The site on this target, an Rha family transcriptional regulator from Pseudomonadota, posed a problem of mixed chemistry. Methionines and other hydrophobic side chains lay among arginines on a largely helical surface, so an antibody Fv had to cover greasy patches without leaving the neighbouring charges unpartnered. Every structure and outcome here was computed, and none was tested at the bench.

Target sequence: MNPSAIIEALGGTFRVAELCEVRPPSVSDWKKHGIPRARMMFLRVARPDVFKALEEEAQDDASQPSASAKKTAA

Starting Fv: VH: EVKLLESGGGLVQPGGSQKLSCAASGFTVGFNYISWVRQAPGKGLEWIGEIYPGSDYTNYTPSLKDKFIISRDNAKNTLYLQMSKVRSEDTALYYCARLAILNEYYWGQGTTLTVSS VL: DIVMTQAAFSNPVTLGTSASISCRSSKSLSSSLGVTFLYWYLQKPGQSPQLLIYQLSNRFSGVPDRFSSSGSGTDFTLRISRVEAEDVGVYYCAQDLGDPSTFGGGTKLEIK

Here is the predicted structure of the unmutated complex.
């Protein structure tokens, strides 16, 4: 899963920074390089609902003929 | 079934280079944090570094940063550990591992690197 | 880095009795979520490490209930009741609160 997509699903840079008690530039860095494993573990414990929804989206995307720009219909 | 299989160990001369491989099956390496951990004979576990999912970013134990390069080939579902300027203290059993995330974990059987003196 | 400290050897134990293995961290492993990011692994002779305990006190699937773990912020204890011959090996504590992850030096369980 793309780090930027995860951060957006969690509510964006400021919401993740507030949740993790870090400054927003740290979260912006995570978008570029990936979320550190300890922070990922924290986020999965804090927001299991968001990660469950992301896992369900991944299953729906996997059933698509093409994974490129097409979104799953609502 | 999840499996991690290390290879590429063996005998290497001091000052030489070596590349270890970690072939994964049952999961996608590009979606997971995967670490290299080593264990010198009679010693404990030493975390070397890891590669992040969704990017090529790598993180290392600071004292080992200049010696190792971790890389990934998503098409082959394989992780690599490139070593340079090996010394006798690099003799160890090298594991690749998917360390615990929410109570799941997997370790390979390891591959032995021996640096001859 | 968070340093994890263990004694290299446990006090020798008789089969069927209890053993305790201590671990200390250089920094609190507690979090604002009420989760303590402490882990225990067992490495049996000739084997890869296996997970015993995650997040302080939760037994991994298939781990017997004679293994338990407790502690606070920086001081942790793994307890093994009714020690069996198959429990022989080296026990590592590990933390996953800080980056990088770190392991203790390992404690070898000795049988009398």
């Amino acid at each position: 899963m793309n780090p930027s997509a995860i951060i957006e699903a969690l509510g964006g840079t400021f919401r993740v920074a507030e949740l993790c008690e870090v400054r927003p530039p740290s979260v912006s860095d995570w978008k570029k390089h990936g979320i550190p494993r300890a922070r990922m573990m924290f986020l999965r414990v804090a927001r299991p609902d968001v990660f469950k929804a992301l896992e369900e989206e991944a299953q729906d995307d996997a059933s698509q003929p093409s994974a490129s720009a097409k979104k799953t219909a609502a | 079934e999840v499996k991690l299989l290390e290879s590429g160990g063996g005998l290497v001369q001091p000052g030489g280079s070596q590349k270890l491989s970690c072939a994964a099956s049952g999961f996608t390496v590009g979606f997971n944090y995967i670490s290299w951990v080593r264990q010198a004979p009679g010693k404990g576990l030493e975390w070397i570094g890891e590669i992040y999912p969704g990017s090529d970013y790598t993180n290392y134990t600071p004292s080992l940063k200049d010696k190792f390069i971790i890389s990934r080939d998503n098409a082959k579902n394989t992780l690599y550990l490139q070593m340079s300027k090996v010394r006798s203290e690099d003799t160890a059993l090298y594991y690749c591992a998917r360390l615990a995330i929410l109570n799941e974990y997997y370790w390979g059987q390891g591959t032995t690197l021996t640096v001859s003196s | 880095d968070i340093v994890m400290t263990q004694a290299a050897f446990s006090n020798p134990v008789t089969l069927g009795t209890s053993a305790s293995i201590s671990c200390r961290s250089s920094k609190s492993l507690s979090s604002s979520l009420g989760v303590t990011f402490l882990y225990w692994y067992l490495q049996k002779p000739g084997q890869s490490p296996q997970l015993l305990i995650y997040q302080l006190s939760n037994r991994f699937s298939g781990v017997p209930d004679r293994f338990s773990s407790s502690g606070s912020g920086t001081d942790f204890t793994l307890r093994i009741s009714r020690v069996e011959a198959e429990d022989v090996g080296v026990y590592y504590c590990a933390q996953d609160l800080g980056d990088p992850s770190t392991f203790g030096g390992g404690t070898k369980l000795e049988i009398k």

Heavy- and light-chain residues carry the prefixes H: and L:, target residues carry none, and numbering is sequential along each chain. Each candidate was compared with the baseline, the best design up to that point.

## Candidate 1: H:L99→I and L:S31→R

H:L99 in CDR-H3 lay against R37, while L:S31 in CDR-L1 had no consistent partner. With both mutated, predicted binding fell below the baseline. The isoleucine still met R37, and the arginine reached F42 and formed a salt bridge with E21. However, L:L33 came away from F42 and V45, a loss of hydrophobic cover that may have outweighed the new ion pair.

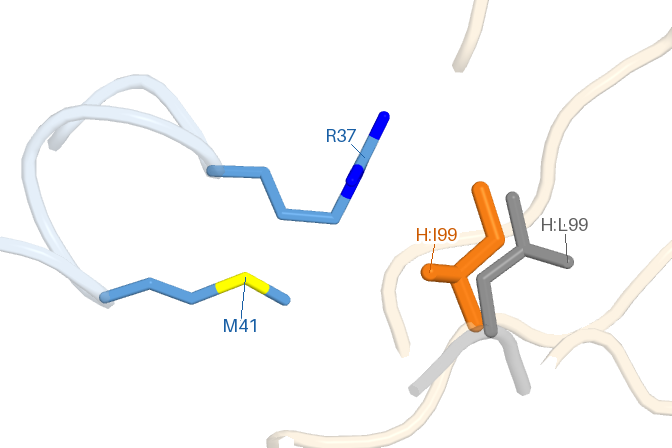
H:L99→I beside R37 and M41, with the old side chain gray, the new one orange and target residues blue. In every panel, a dashed line is a polar contact in that particular model; the text follows the consensus of the predictions, so the two can differ.

## Candidate 2: H:V29→S and H:L99→I

The same CDR-H3 mutation, at the leucine touching R37, was paired with one at H:V29, which made no lasting contact from CDR-H1. The modelled interface was plausibly more stable, and this became the baseline. The pose shifted: H:S29 hydrogen-bonded to the A58 backbone, H:G30 paired backbone to backbone with M1, and H:F31 settled on M1 and I6. H:I99 left R37, and H:Y52 left G34 through P36. Recruiting the target's N-terminus probably paid for those losses.

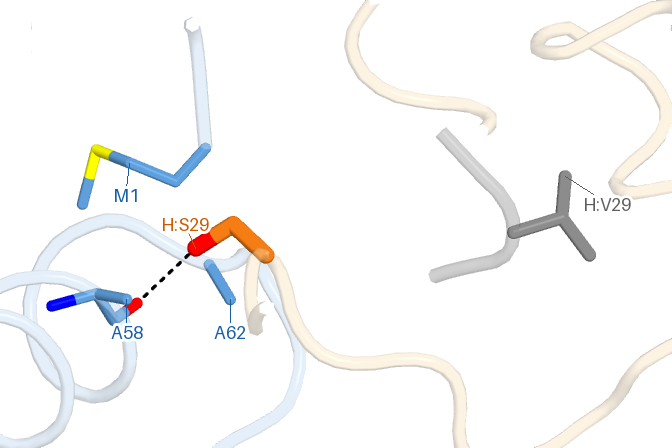
H:V29→S with M1, A58 and A62, the old binder superposed on the new pose.

## Candidate 3: H:Y33→M, H:L102→V and H:E104→A

H:Y33 in CDR-H1 hydrogen-bonded to the I35 backbone and rested on P36, R37 and M40. In CDR-H3, H:L102 touched R44 and H:E104 formed a salt bridge with K70. The mutations left a much weaker predicted binder, with no reliable pose. An aromatic ring, a hydroxyl, some aliphatic bulk and a charge had gone together, so the damage could not be apportioned.

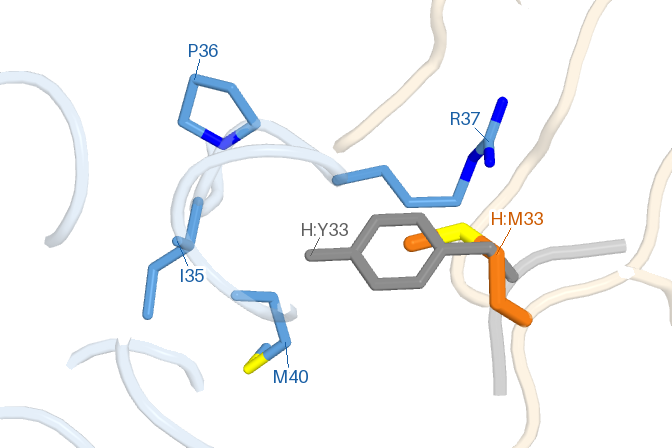
H:Y33→M near I35, P36, R37 and M40, with the variant superposed on the earlier pose.

## Candidate 4: H:G30→L and L:D99→K

H:G30 held the backbone hydrogen bond to M1, and L:D99 in CDR-L3 only grazed P36 and A38. Computed binding dropped far below the baseline, and no convincing pose emerged. Leucine may have disfavoured a loop conformation open to glycine, or lysine may have been repelled by nearby R37.

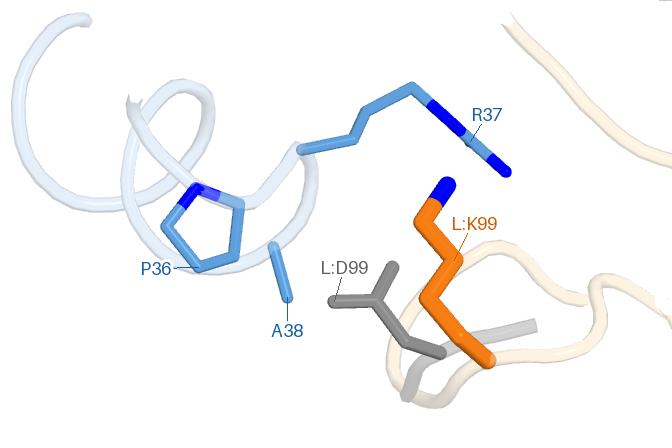
L:D99→K near P36, R37 and A38, with the variant overlaid on the earlier pose.

## Candidate 5: H:I101→E

This mutation put a charge in CDR-H3 where isoleucine had packed against M41. The predicted interface gained stability, and the glutamate was carried forward. In a shifted pose it lay along R44 and formed a salt bridge with it, while H:L102 lost that residue. H:I99 returned to R37, and H:N103 hydrogen-bonded to the same arginine. Pairing with R44 apparently outweighed an uncomfortable approach to E55.

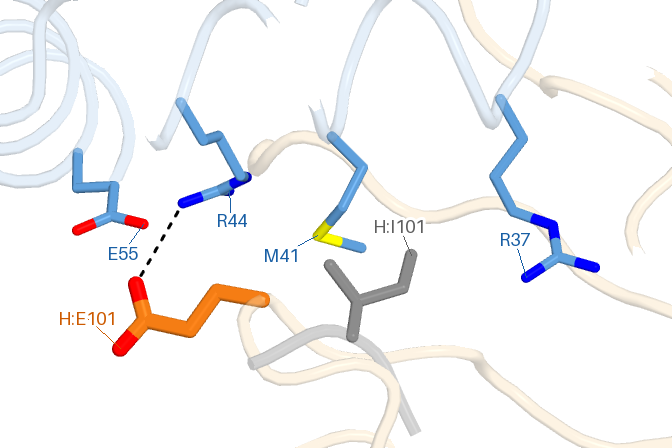
H:I101→E among R37, M41, R44 and E55.

## Candidate 6: L:S31→R, L:D96→G and L:L97→Y

L:S31 brushed F42. In CDR-L3, L:D96 formed a salt bridge with R37 and L:L97 skimmed A38. The trio made a stronger predicted binder and became the baseline.

L:R31 packed against F42 despite the nearby positive charge of R39, while the glycine and tyrosine scarcely met the target. Across the interface, H:Y33 and H:E101 reached M41 and the H:A100 backbone hydrogen-bonded to R37, although H:E101 no longer lay along R44. Removing the aspartate may have let the heavy chain reseat, but no mutation was tested alone.

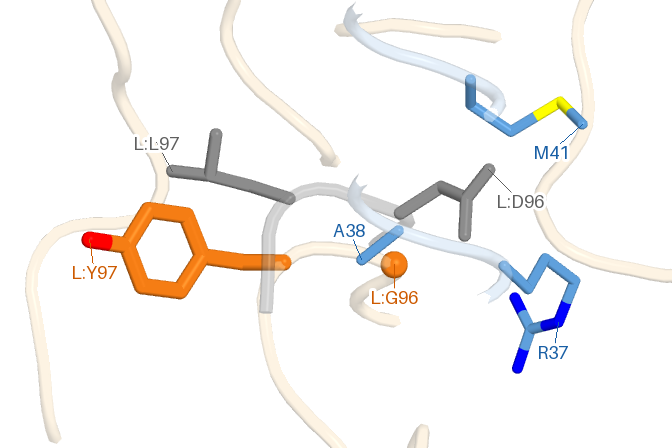
L:D96→G and L:L97→Y beside R37, A38 and M41.

## Candidate 7: H:Y52→R, H:A100→Y and L:L33→F

H:Y52 in CDR-H2 by then hydrogen-bonded to the M1 backbone and covered P3 and M40. H:A100 bound R37 through its backbone, and L:L33 touched F42 and A46. Predicted binding showed a loss against the baseline. The phenylalanine kept the leucine's partners, but the arginine turned to G34 and P36, and H:Y100 found no steady contact. H:G30 also released M1, so a looser hold on the N-terminus was a likely cost.

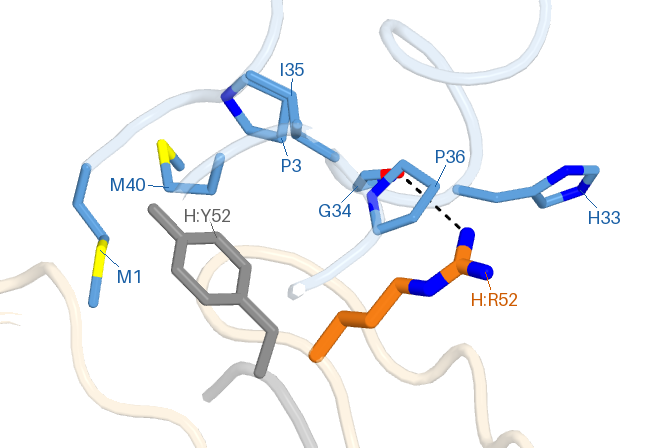
H:Y52→R with M1, P3, H33 through P36, and M40.

## Candidate 8: H:E101→Y

The glutamate, now resting on M41, gave way to an aromatic side chain. The modelled interface was much less stable. Locally the tyrosine looked productive, covering R37, M40 and M41 and hydrogen-bonding to R44, and CDR-L3 gained polar contacts too. Yet H:F31 lost F51, H:Y33 lost M41 and H:Y52 lost P3. The ring probably made room at its neighbours' expense, and it also removed a negative charge near the arginines.

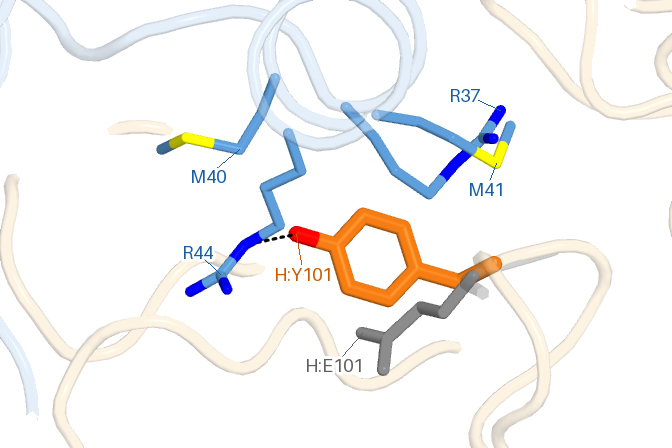
H:E101→Y against R37, M40, M41 and R44.

## Candidate 9: H:I99→L, H:A100→G and L:S32→R

H:I99 barely reached R37, H:A100 made its backbone hydrogen bond to that arginine, and L:S32 sat at the fringe of L19, E21 and F42. The result was an equally good predicted binder, and the baseline stood. The leucine found M41, and the arginine lay on E21 and F42 while hydrogen-bonding to the E18 backbone. The glycine lost R37, and CDR-H1 slipped off M1 and I6, so gains and losses seemed to cancel.

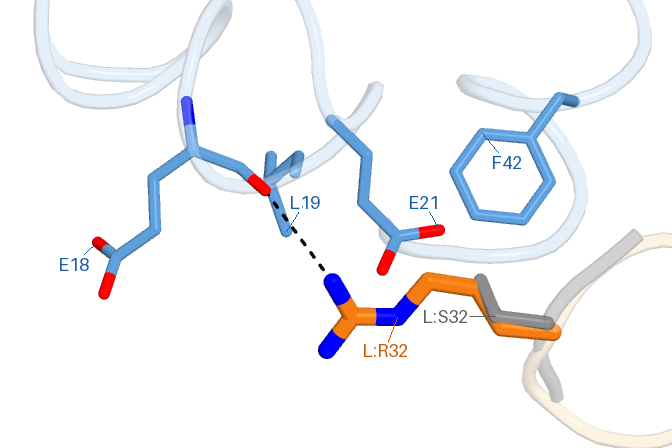
L:S32→R beside E18, L19, E21 and F42.

## Candidate 10: H:F31→M, H:I99→E and L:R31→H

H:F31 nestled among M1, I6, F51, L54 and E55, H:I99 was marginal to R37, and L:R31 lay on F42 near R39. Computed binding came out below the baseline. Methionine kept the phenylalanine's partners, histidine kept F42, and the glutamate touched R37 without forming a salt bridge. H:Y33 and H:E101 both left M41, and H:A100 lost its bond to R37, suggesting a more poorly seated centre.

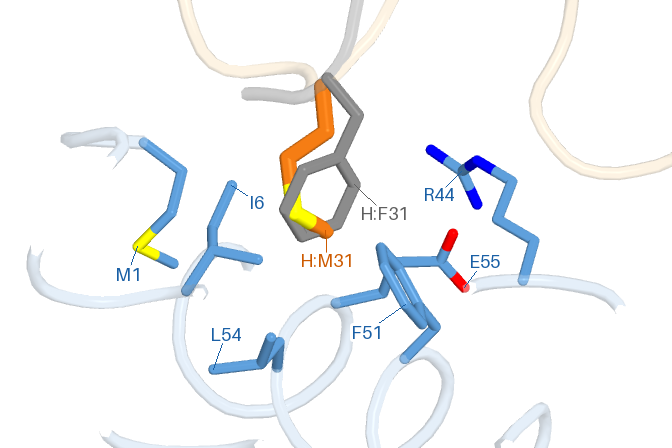
H:F31→M among M1, I6, R44, F51, L54 and E55.

## Candidate 11: H:Y52→W, H:L102→F and H:E104→P

H:Y52 engaged M1, P3 and M40, H:L102 spanned M41 and R44, and H:E104 now formed a salt bridge with R44. The predicted interface was plausibly less stable. Both new rings spread further, tryptophan to I6, G34 and I35 and phenylalanine to R37 and M40. But the salt bridge disappeared, as did the hydrogen bonds to M1 and from H:A100 to R37. Broader packing apparently could not replace those polar links.

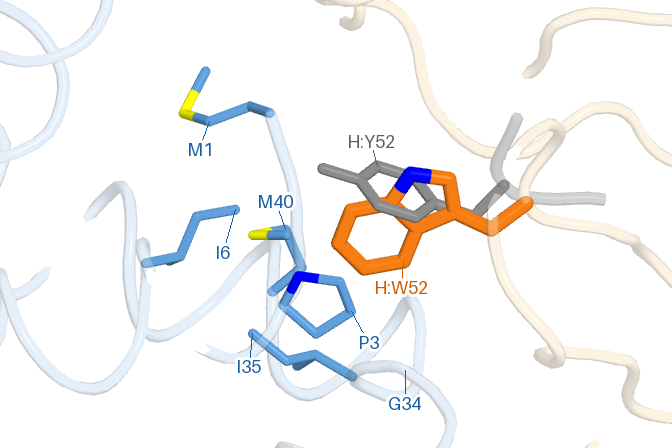
H:Y52→W with M1, P3, I6, G34, I35 and M40.

## Candidate 12: H:L102→T

Here only the leucine spanning M41 and R44 was mutated. That left a weaker predicted binder. Threonine, shorter and more polar, held neither residue, and the H:E104 salt bridge and the backbone bonds of H:G30 and H:A100 went too. The leucine's reach probably steadied the polar contacts around it.

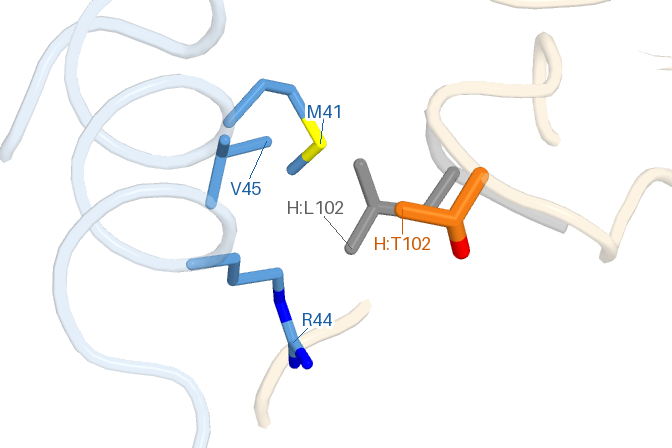
H:L102→T beside M41, R44 and V45.

## Candidate 13: H:P53→L

H:P53 in CDR-H2 had no regular contact with the target. Predicted binding was on a par with the baseline, which was retained. Leucine made no contact either, and although H:Y57 picked up the target's H33, position H:53 seemed too remote to matter much.

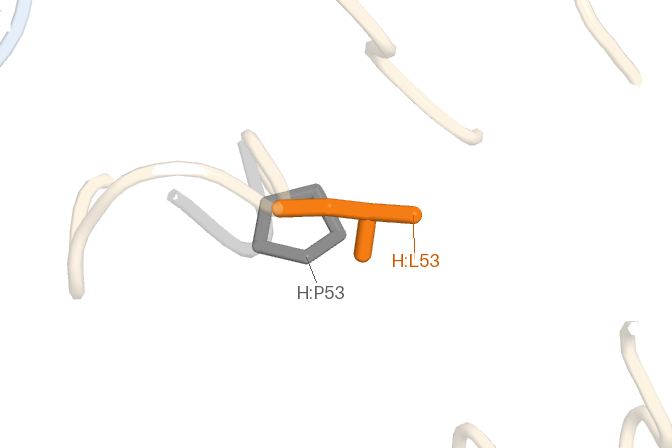
H:P53→L, with no target residue close enough to be drawn.

## Candidate 14: H:Y33→H

The tyrosine hydrogen-bonded to the I35 backbone and packed against P36, R37, M40 and M41. With histidine, the modelled interface was far less stable. The smaller ring kept the hydrogen bond, R37 and M40, but lost P36 and M41. The pose moved, pulling H:G30 off M1 and H:F31 off F51. Hydrogen bonding alone thus seemed insufficient, and the tyrosine's size probably helped set the docking geometry.

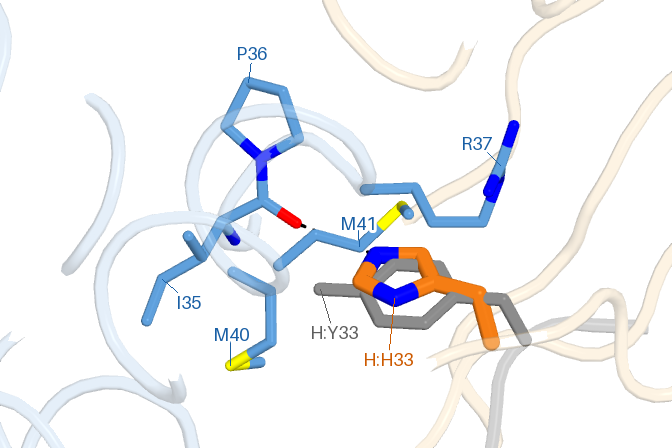
H:Y33→H against I35, P36, R37, M40 and M41.

## Candidate 15: L:S101→T

L:S101 in CDR-L3 hydrogen-bonded to R37. The mutation gave a comparable predicted binder, so the baseline stayed. Threonine made the same bond, suggesting there was room for its extra methyl group but little to gain from it.

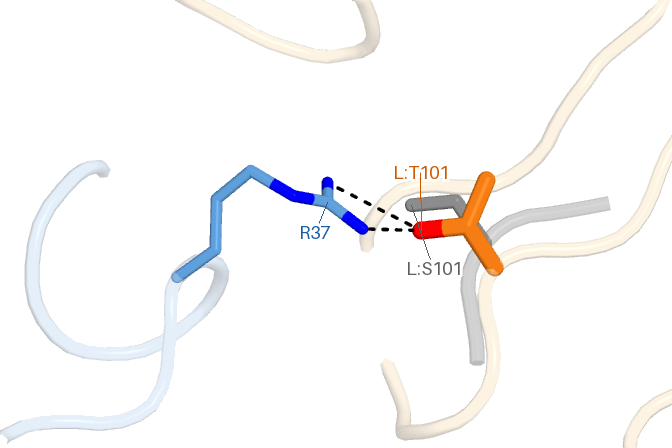
L:S101→T beside R37.

## Candidate 16: H:Y33→Q, L:S32→I and L:D99→Y

H:Y33 occupied its seat between I35 and M41, L:S32 brushed L19, E21 and F42, and L:D99 grazed P36 and A38. Computed binding fell far short of the baseline, without a dependable pose. Given the histidine result, losing the tyrosine was the likeliest cause, though the light-chain mutations may have contributed.

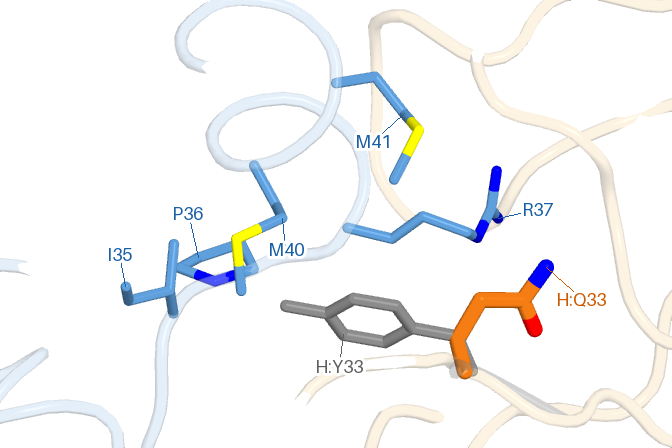
H:Y33→Q near I35, P36, R37, M40 and M41, with the variant superposed on the earlier pose.

## The resulting design

The best design was candidate 6, carrying H:V29→S, H:L99→I, H:I101→E, L:S31→R, L:D96→G and L:L97→Y. Its interface was confidently modelled, and its predicted binding was far better than at the start.

Final Fv: VH: EVKLLESGGGLVQPGGSQKLSCAASGFTSGFNYISWVRQAPGKGLEWIGEIYPGSDYTNYTPSLKDKFIISRDNAKNTLYLQMSKVRSEDTALYYCARIAELNEYYWGQGTTLTVSS VL: DIVMTQAAFSNPVTLGTSASISCRSSKSLSRSLGVTFLYWYLQKPGQSPQLLIYQLSNRFSGVPDRFSSSGSGTDFTLRISRVEAEDVGVYYCAQGYGDPSTFGGGTKLEIK

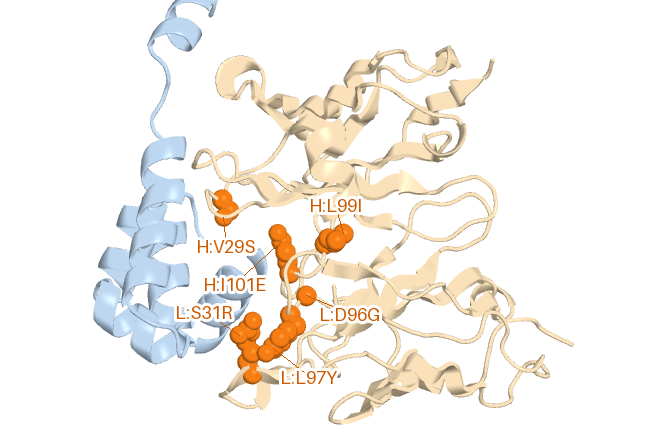
The whole final complex, with the target pale blue, the binder pale orange and side chains that differ from the start shown as orange spheres.

## What the target asked of a binder

Above all, the predictions favoured tyrosine at H:33, bonded to the I35 backbone and covering P36, R37, M40 and M41. Every candidate that replaced it fared far worse. Around R37 they favoured an acid at H:50, a free backbone partner at H:100 and a small hydroxyl at L:101, whereas the aspartate at L:96 was dispensable. Near M41 and R44 they favoured leucine at H:102 and glutamates at H:101 and H:104.

On one flank, the preferred model held the N-terminal region with H:G30, H:F31 and H:Y52, though these were only mutated in combination. On the other, L:R31 and the hydrophobic L:L33, L:V35 and L:F37 covered F42, V45 and A46.

The predictions argued against a smaller ring at H:33, a bulky aromatic at H:101 and a short polar residue at H:102. They also cautioned against replacing L:D99, since both candidates that did so lost their pose, albeit with other mutations present. New contacts were generally best avoided when they cost the existing hold on M41 or the N-terminus.